# Side-chain swaps in a nanobody designed against cyclic pyranopterin monophosphate synthase

The surface covered by this nanobody (VHH) was a set of β-strands and adjoining loops on bacterial cyclic pyranopterin monophosphate synthase. It combined small polar side chains, exposed hydrophobic groups and several charges. All structures and binding outcomes described here came from computation, and none was measured.

Target sequence: MRPRSGAAQSRPRPASPGIRLRAASATSTTPWWDRRSPVAVDEPRPNLTHLDASGRPRMVDVGEKPETDRTATASGSIHMAAATLRAVRSHAIAKGDVLAVAQTAAIMAAKRTWELVPMCHPLLLSGIHADFIDDGATMLTLSVTVRTRGRTGVEMEALTAVSVGLLTVYDMCKAIDRGMTIGNVRLDVKEGGQSGTWRRDAAP

Starting binder sequence: QLQLVESGGGLVQAGGSMRLSCAASGYTYYFYMGWHRQAPGKQRELVAKIDDGGAYYDDSVKGRFTISRDNTKNTVYLQMNSLKVEDTAVYYCAALAFIGRLRIYWGQGTQVTVSS

Computed backbone of the complex, before any changes:
Amino acid sequence: MRPRSGAAQSRPRPASPGIRLRAASATSTTPWWDRRSPVAVDEPRPNLTHLDASGRPRMVDVGEKPETDRTATASGSIHMAAATLRAVRSHAIAKGDVLAVAQTAAIMAAKRTWELVPMCHPLLLSGIHADFIDDGATMLTLSVTVRTRGRTGVEMEALTAVSVGLLTVYDMCKAIDRGMTIGNVRLDVKEGGQSGTWRRDAAP
Amino acid sequence: QLQLVESGGGLVQAGGSMRLSCAASGYTYYFYMGWHRQAPGKQRELVAKIDDGGAYYDDSVKGRFTISRDNTKNTVYLQMNSLKVEDTAVYYCAALAFIGRLRIYWGQGTQVTVSS
Repeated sequence: MRPRSGAAQSRPRPASPGIRLRAASATSTTPWWDRRSPVAVDEPRPNLTHLDASGRPRMVDVGEKPETDRTATASGSIHMAAATLRAVRSHAIAKGDVLAVAQTAAIMAAKRTWELVPMCHPLLLSGIHADFIDDGATMLTLSVTVRTRGRTGVEMEALTAVSVGLLTVYDMCKAIDRGMTIGNVRLDVKEGGQSGTWRRDAAP
Repeated sequence: QLQLVESGGGLVQAGGSMRLSCAASGYTYYFYMGWHRQAPGKQRELVAKIDDGGAYYDDSVKGRFTISRDNTKNTVYLQMNSLKVEDTAVYYCAALAFIGRLRIYWGQGTQVTVSS
């Protein structure tokens, strides 16, 4: 969808008689992470290295690549009722310390990513760091940074760690809040390797 | 470097209305954007936010405050109606984002004073 250049005509209308203003924004929103390019089976692209000549999956051969220091950071969020977040913050969840257990689960998942994501190489990870931030109301956000010295990156390890950490929050809180949703799981930055640094950049 | 610039604060009589704006520059991928407030002697509290689940409002402002977002301008607005003396506070624009690390980024705050 093209940006609507020259169509920025949203003028807020004061709600003269009404105290409740129109809640609708003049712009429709699609989360930026929801725009993905489809990948067709057998499409001849130079950057599709995980398929063999018959179009079937294969692991990328990395034996010729140099070992380098590599990092990746991913983030994601879980939405919950305000009462659920209060219970998490006050350590009132019966199954235990939600954030500590979820951090442990994220770390364990990073180490086991090759068992879960079929095309990932087994990696010796040299560091895993997980942080939570909440908004004081309805959302917990988890960030995981993974480090290795190796021949392939750790993006999938960071993403898997975030995903499992958030699933652990869900599992621990589901008795009081089954309506929680996980979203915005995304790569924030990767560093190292021959392709260099990628960052989720701001747009002007 | 993320910059959050608030505008629109000031003095208003009880029952009146005020609109706050917060323009963000330098980054566009947020987990949420919204408004917190801090009254004298109290902790900063979330008032309203927009995230991928929609808009959220603290119970103390539901029905009186409306948050909206203009993604083309990367700007968030807070329309405050039927203002009460209890709404007097410094209002801070906030955004949760990963820029080097995950944290909440704050504007410098704008004073809203509601007089009786």

Residues are numbered sequentially along each chain, without an antibody numbering scheme. Each variant carried one swap and was compared with the running best, which was initially the starting design.

## 1. F31N

Variant F31N behaved as a severely compromised binder in the prediction. Phe31, in the binder's CDR1, had lain against target Ser75, Gly76, Thr141, Asn184 and Arg186, whereas asparagine made only a hydrogen bond to Ser75. The binder shifted, gaining polar contacts to target Arg186 but losing hydrogen bonds to Thr138 and His79. In this background, the gains apparently could not replace the ring's packing.

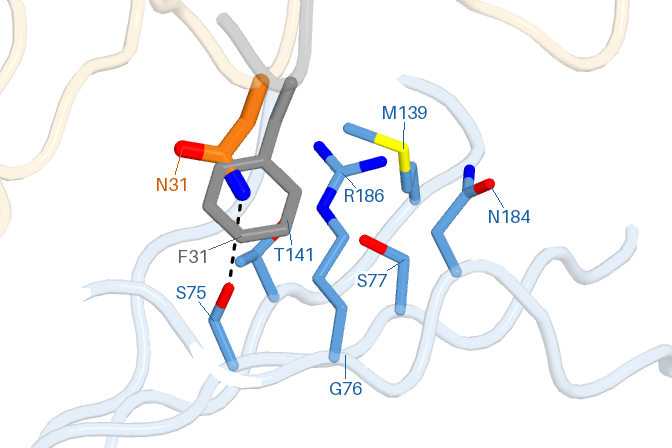
F31N, with the old side chain in gray, the new one in orange and target residues, including Ser75, Thr141 and Arg186, in blue. Only one of the repeated predictions is pictured each time, with dashes for its possible hydrogen bonds; the description keeps to bonds found in a majority of the models.

## 2. D52A

D52A rendered the binder less potent in its predicted binding. Asp52 in CDR2 had formed a hydrogen bond with target His79. Alanine, whose methyl group cannot accept such a bond, found no stable partner, and the pose moved. The polar link probably helped to position CDR2.

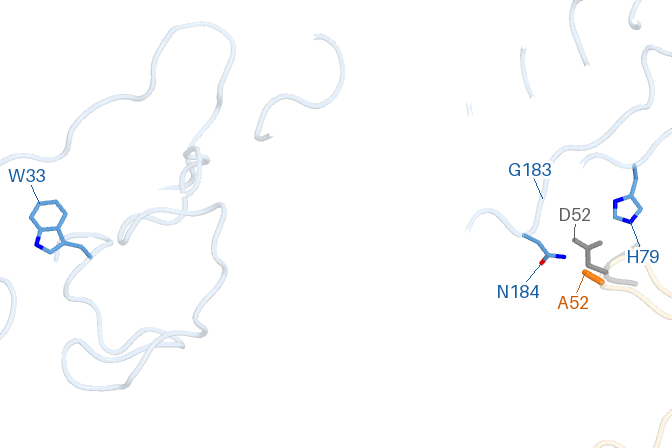
D52A beside target His79, Gly183 and Asn184.

## 3. Y29I

The swap Y29I was made in CDR1, and predicted binding declined sharply. Binder Tyr29 had rested against the target loop residues Arg200 and Asp201. The variant could not be placed reliably on the target, so its contacts offered no explanation. A β-branched, wholly nonpolar side chain may have been ill suited to this charged loop.

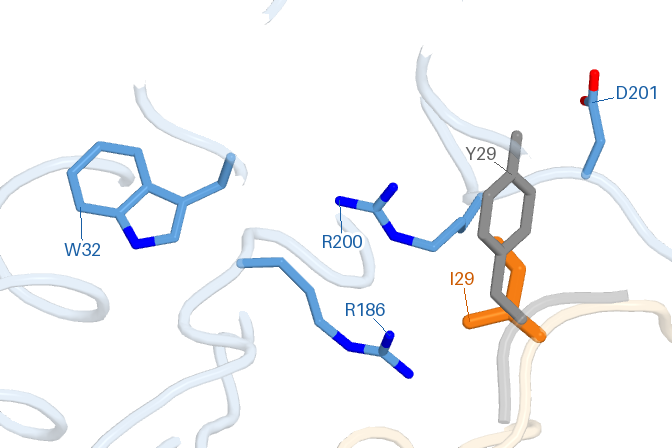
Y29I with target Arg186, Arg200 and Asp201.

## 4. F31L

Variant F31L was modelled as a much poorer binder. Leucine kept the hydrophobic character of binder Phe31 but lacked the flat ring that had covered the target strands around Ser75 and Thr141. No dependable pose emerged, suggesting only that hydrophobicity at this position was not enough in the starting background.

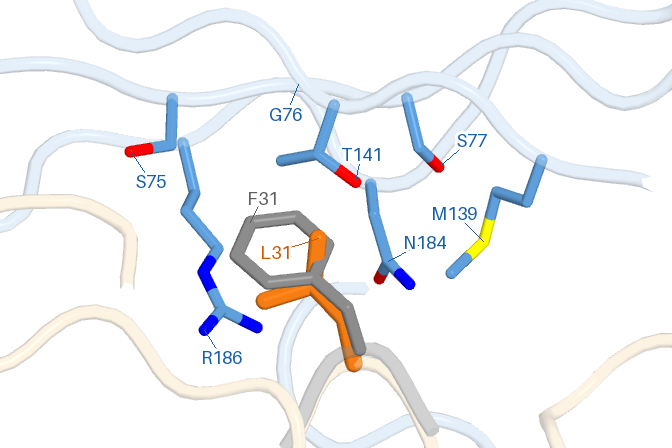
F31L laid onto the earlier design's pose, near target Ser75, Thr141 and Arg186.

## 5. Y32V

Y32V left the binder far weaker in the prediction. Tyr32 in CDR1 had reached target Asp135 and Met139, while the shorter valine only grazed Asp135. As the binder moved, its Phe31 lost contact with target Ser75 and Gly76, and new contacts with Ala82 and Ala137 did not compensate. The tyrosine may therefore have also kept its neighbour seated.

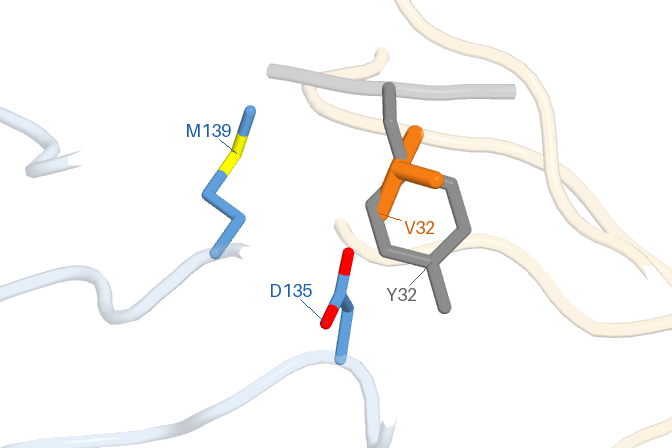
Y32V next to target Asp135 and Met139.

## 6. F98V

CDR3 received the swap F98V, and the computed outcome was an improvement in binding. Binder Phe98 had touched target Thr73, Asp188 and Val189, of which valine retained only Asp188. However, the pose adjusted, bringing binder Phe31 against target Met139 and binder Leu102 against target Phe132, while binder Asp52 gained a hydrogen bond to target Asn184. Removing the bulky ring plausibly let the rest of the interface settle. This variant became the running best.

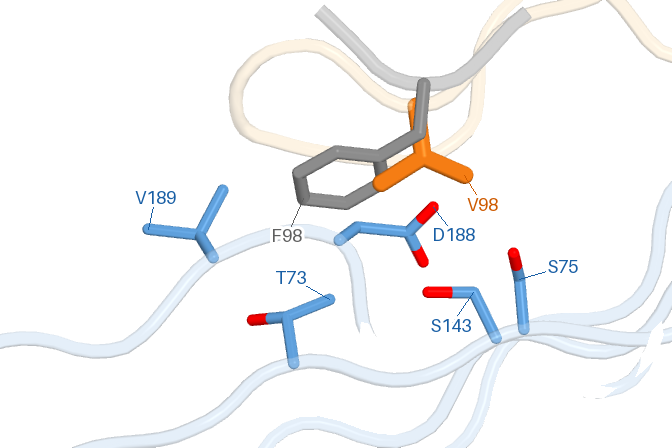
F98V with target Thr73, Asp188 and Val189.

## 7. F31G

Variant F31G behaved as a greatly impaired binder in the model. Binder Phe31 now spanned target Ser75, Gly76, Ser77, Met139, Thr141, Asn184 and Arg186. Glycine, having no side chain, made only glancing contact with the last two. The pose shifted and the contact with target Phe132 disappeared, consistent with a need to keep this central site occupied.

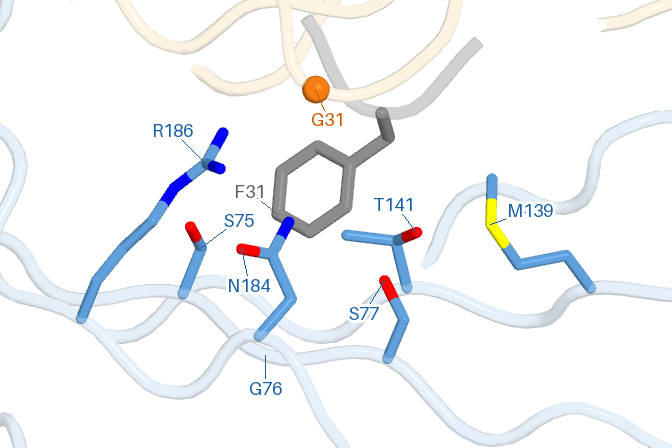
F31G over target Ser75, Asn184 and Arg186.

## 8. F31E

F31E made the binder much less potent at binding the target, as computed. In place of the ring's broad coverage, glutamate formed a hydrogen bond to target Ser75, touched Thr141 and made a salt bridge with Arg186. It also brought a negative charge close to target Asp188. That repulsion, with the cost of stripping water from a carboxylate, probably outweighed the new bonds.

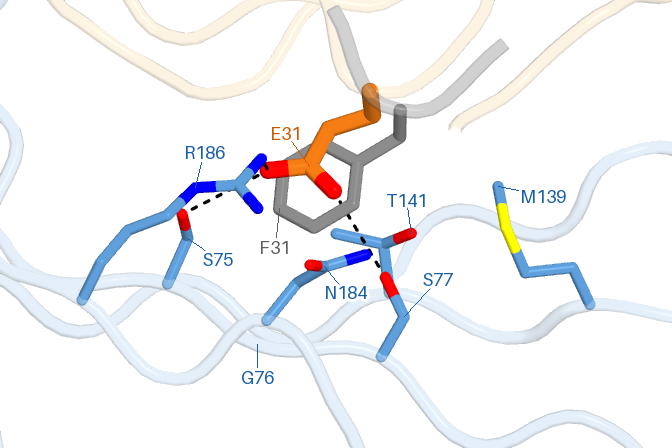
F31E among target Ser75, Thr141 and Arg186.

## 9. Y56L

The swap Y56L was introduced in CDR2, and predicted binding declined. Leucine contacted the same target loop residues as tyrosine, Ala137 and Thr138. The binder nevertheless shifted, its Lys49 losing a hydrogen bond to target Thr138 and its Tyr27 parting from target Ala202. The aromatic ring may have supported a better orientation against the loop.

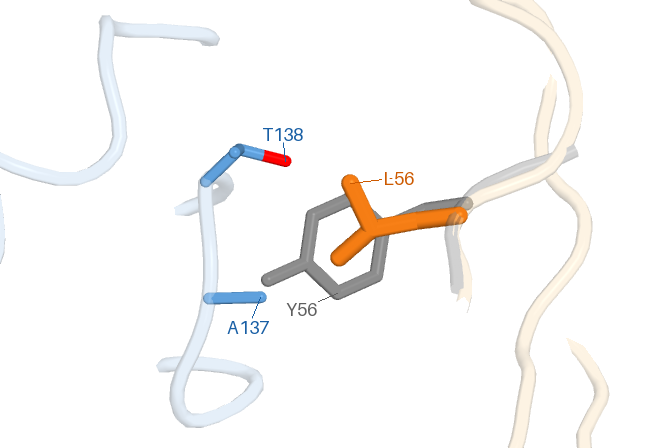
Y56L against target Ala137 and Thr138.

## 10. F31N

Variant F31N, this time in the Val98 background, behaved as a binder roughly equivalent to the running best in the prediction. Asparagine again exchanged broad packing for a hydrogen bond to target Ser75. Here, though, the pose held, and binder Tyr27 and Val98 gained contacts with target Arg199 and Thr73, respectively. The contrast with variant 1 suggested that F98V had made the interface less dependent on the ring. Phe31 was retained.

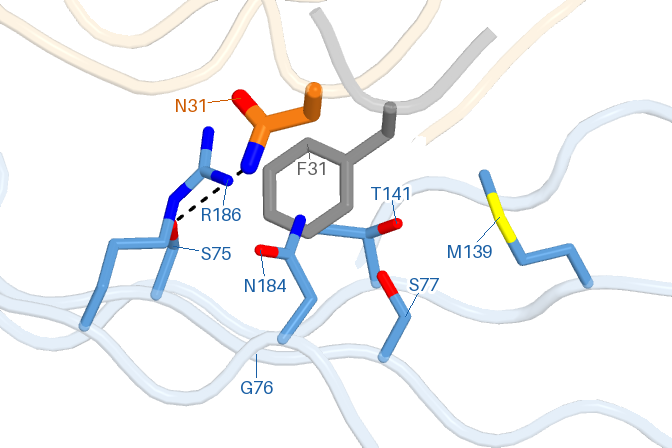
F31N with target Ser75, Gly76, Ser77 and Thr141.

## 11. T28Y

T28Y rendered the binder neither more nor less potent in the model. Thr28 in CDR1 had touched target Ala202 and Ala203, whereas tyrosine met only Ala202. In the shifted pose, binder Tyr29 gained a hydrogen bond to target Asn184, but CDR1 lost packing against Asn184, Arg186 and Arg200. These changes appeared to cancel, and Thr28 stayed.

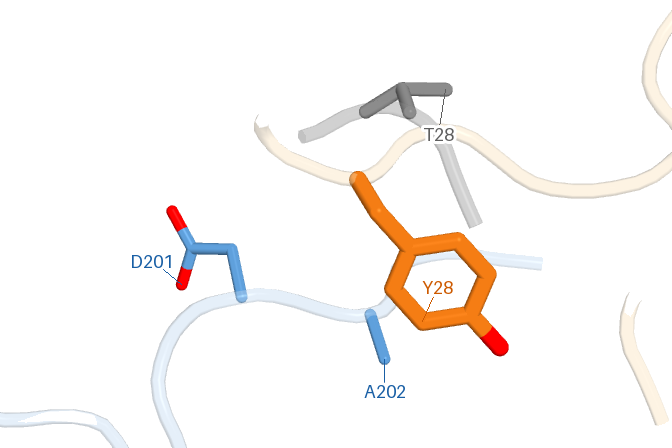
T28Y near target Asp201 and Ala202, with the old binder laid onto the new pose.

## 12. L102I

The swap L102I was made in CDR3, with no appreciable change in predicted binding. Leucine had contacted target Phe132, Ile133, Thr141 and Ser143, and its isomer kept Ile133 and Ser143. Aliphatic cover of this part of the strands seemed sufficient. The swap was not carried forward.

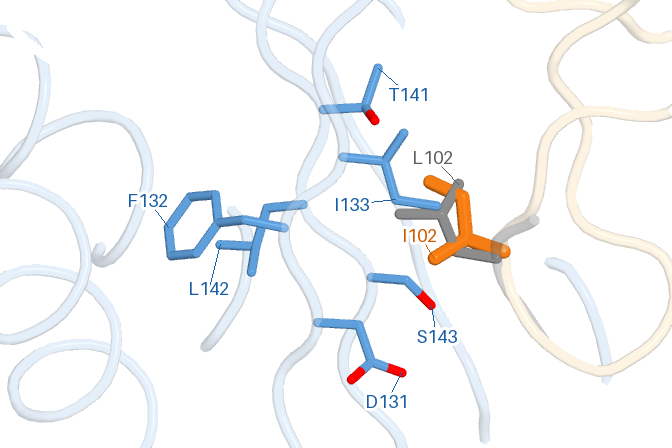
L102I above target Phe132, Ile133, Thr141 and Ser143.

## 13. Y29S

Variant Y29S was predicted to be an improved binder. In the running best, binder Tyr29 had leaned only on target Arg200. Serine preserved that contact and added a hydrogen bond to target Asp201, along with backbone hydrogen bonds to Arg186 and Asp201. A small polar residue probably let CDR1 bond closely with this charged surface in a way that neither tyrosine nor isoleucine allowed. Y29S joined F98V in the running best.

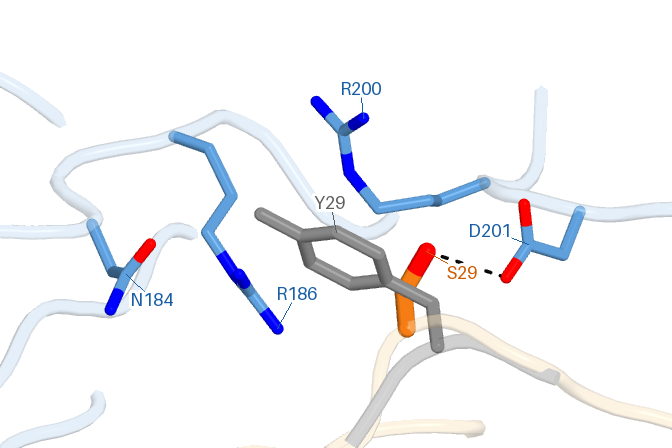
Y29S beside target Arg186, Arg200 and Asp201.

## 14. L102V

L102V left the binder's expected potency about where it was. Binder Leu102 now touched target Asp131 as well as Phe132, Ile133, Thr141 and Ser143. Valine kept all but Phe132, and binder Val98 gained a contact with target Ser143. As with isoleucine, the exact aliphatic shape seemed to matter little, and Leu102 remained.

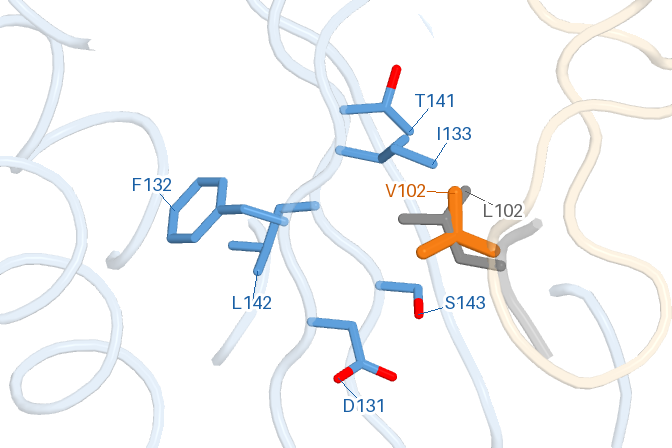
L102V with target Asp131, Ile133, Thr141 and Ser143.

## 15. F31L

The swap F31L was applied to the binder carrying Ser29 and Val98, and computed binding was essentially unchanged. Of the ring's partners, leucine kept only target Ser75 and Arg186, while binder Leu46 and Asp51 gained contacts with target Asp135 and Met139, respectively. Better anchoring elsewhere may explain the contrast with variant 4, although the roles of the two retained swaps could not be separated. Phe31 was kept.

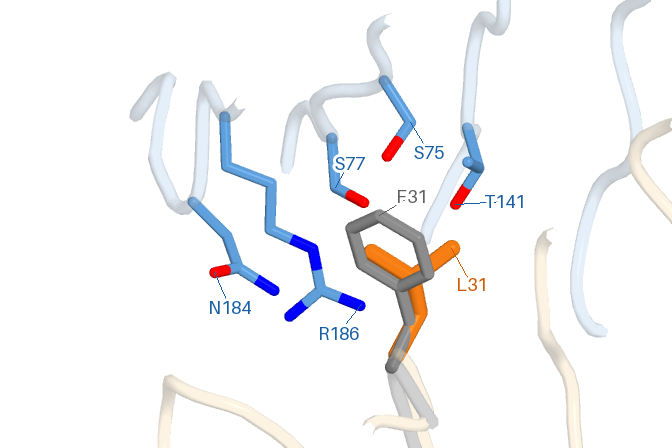
F31L near target Ser75 and Arg186, with the old binder laid onto the new pose.

## 16. F31H

Variant F31H behaved as a stronger binder in the prediction. Like phenylalanine, histidine lay against target Ser75, Gly76, Thr141, Asn184 and Arg186, but it also formed hydrogen bonds with Ser75, Ser77, Asn184 and Arg186. The pose shifted, and binder Lys49 and Asp52 each lost a hydrogen bond. A flat ring bearing polar nitrogens appeared to match both the shape and the chemistry of this patch. F31H was carried into the running best.

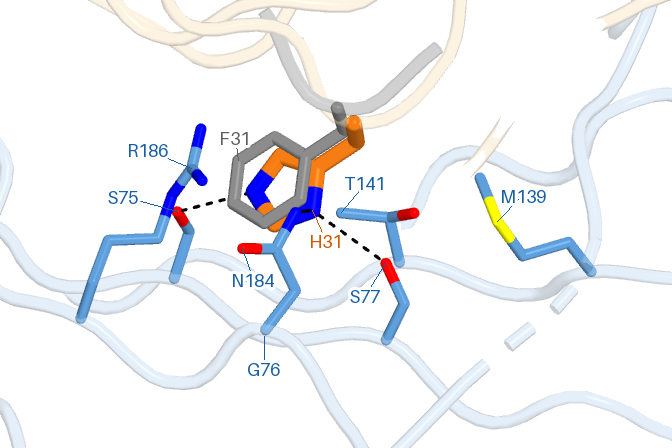
F31H among target Ser75, Ser77, Asn184 and Arg186, with the old binder laid onto the new pose.

## 17. G26M

G26M made the binder neither stronger nor weaker in the computation. Neither glycine nor methionine at this CDR1 position held a lasting contact with the target. The pose moved, costing binder Ser29 a hydrogen bond to target Arg186 and binder Leu102 its contact with target Phe132, without evident penalty. Gly26 was retained.

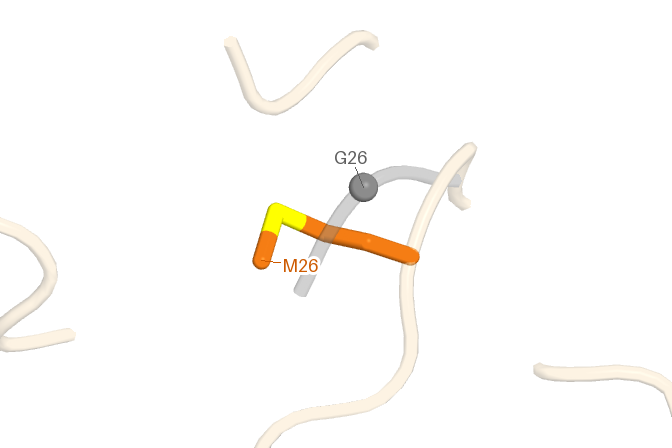
G26M, with the old binder laid onto the new pose and no target residue close enough to be drawn.

## What the target wants from a binder

The best design overall combined F98V, Y29S and F31H. It was predicted to bind far better than the starting design, and its interface was modelled with confidence.

Final binder sequence: QLQLVESGGGLVQAGGSMRLSCAASGYTSYHYMGWHRQAPGKQRELVAKIDDGGAYYDDSVKGRFTISRDNTKNTVYLQMNSLKVEDTAVYYCAALAVIGRLRIYWGQGTQVTVSS

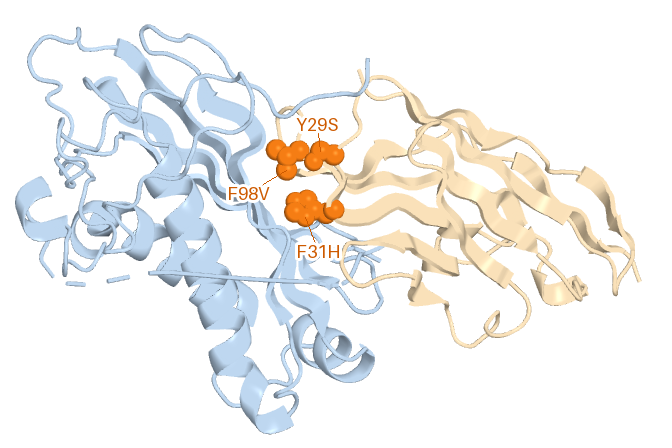
The final complex, with the target in pale blue, the binder in pale orange and side chains that differ from the start as orange spheres.

The predictions favored a polar aromatic ring at binder position 31, facing target Ser75, Ser77, Asn184 and Arg186, and a small hydrogen-bonding residue at position 29, beside target Arg186 and Arg200. In CDR3 they favored compact valine over phenylalanine at position 98, and accepted leucine, isoleucine or valine at position 102, which covered target Ile133 together with binder Leu96 and Ile104. They also favored keeping binder Tyr32 and Tyr56 against the target stretch from Asp135 to Met139, and binder Asp52 paired with target His79.

The choices to avoid, by these predictions, were glycine or glutamate at position 31, isoleucine at 29, alanine at 52 and smaller aliphatic replacements for Tyr32 or Tyr56. Asparagine and leucine at position 31 were tolerated only after the interface had improved elsewhere, so a verdict on one swap depended on the binder that carried it.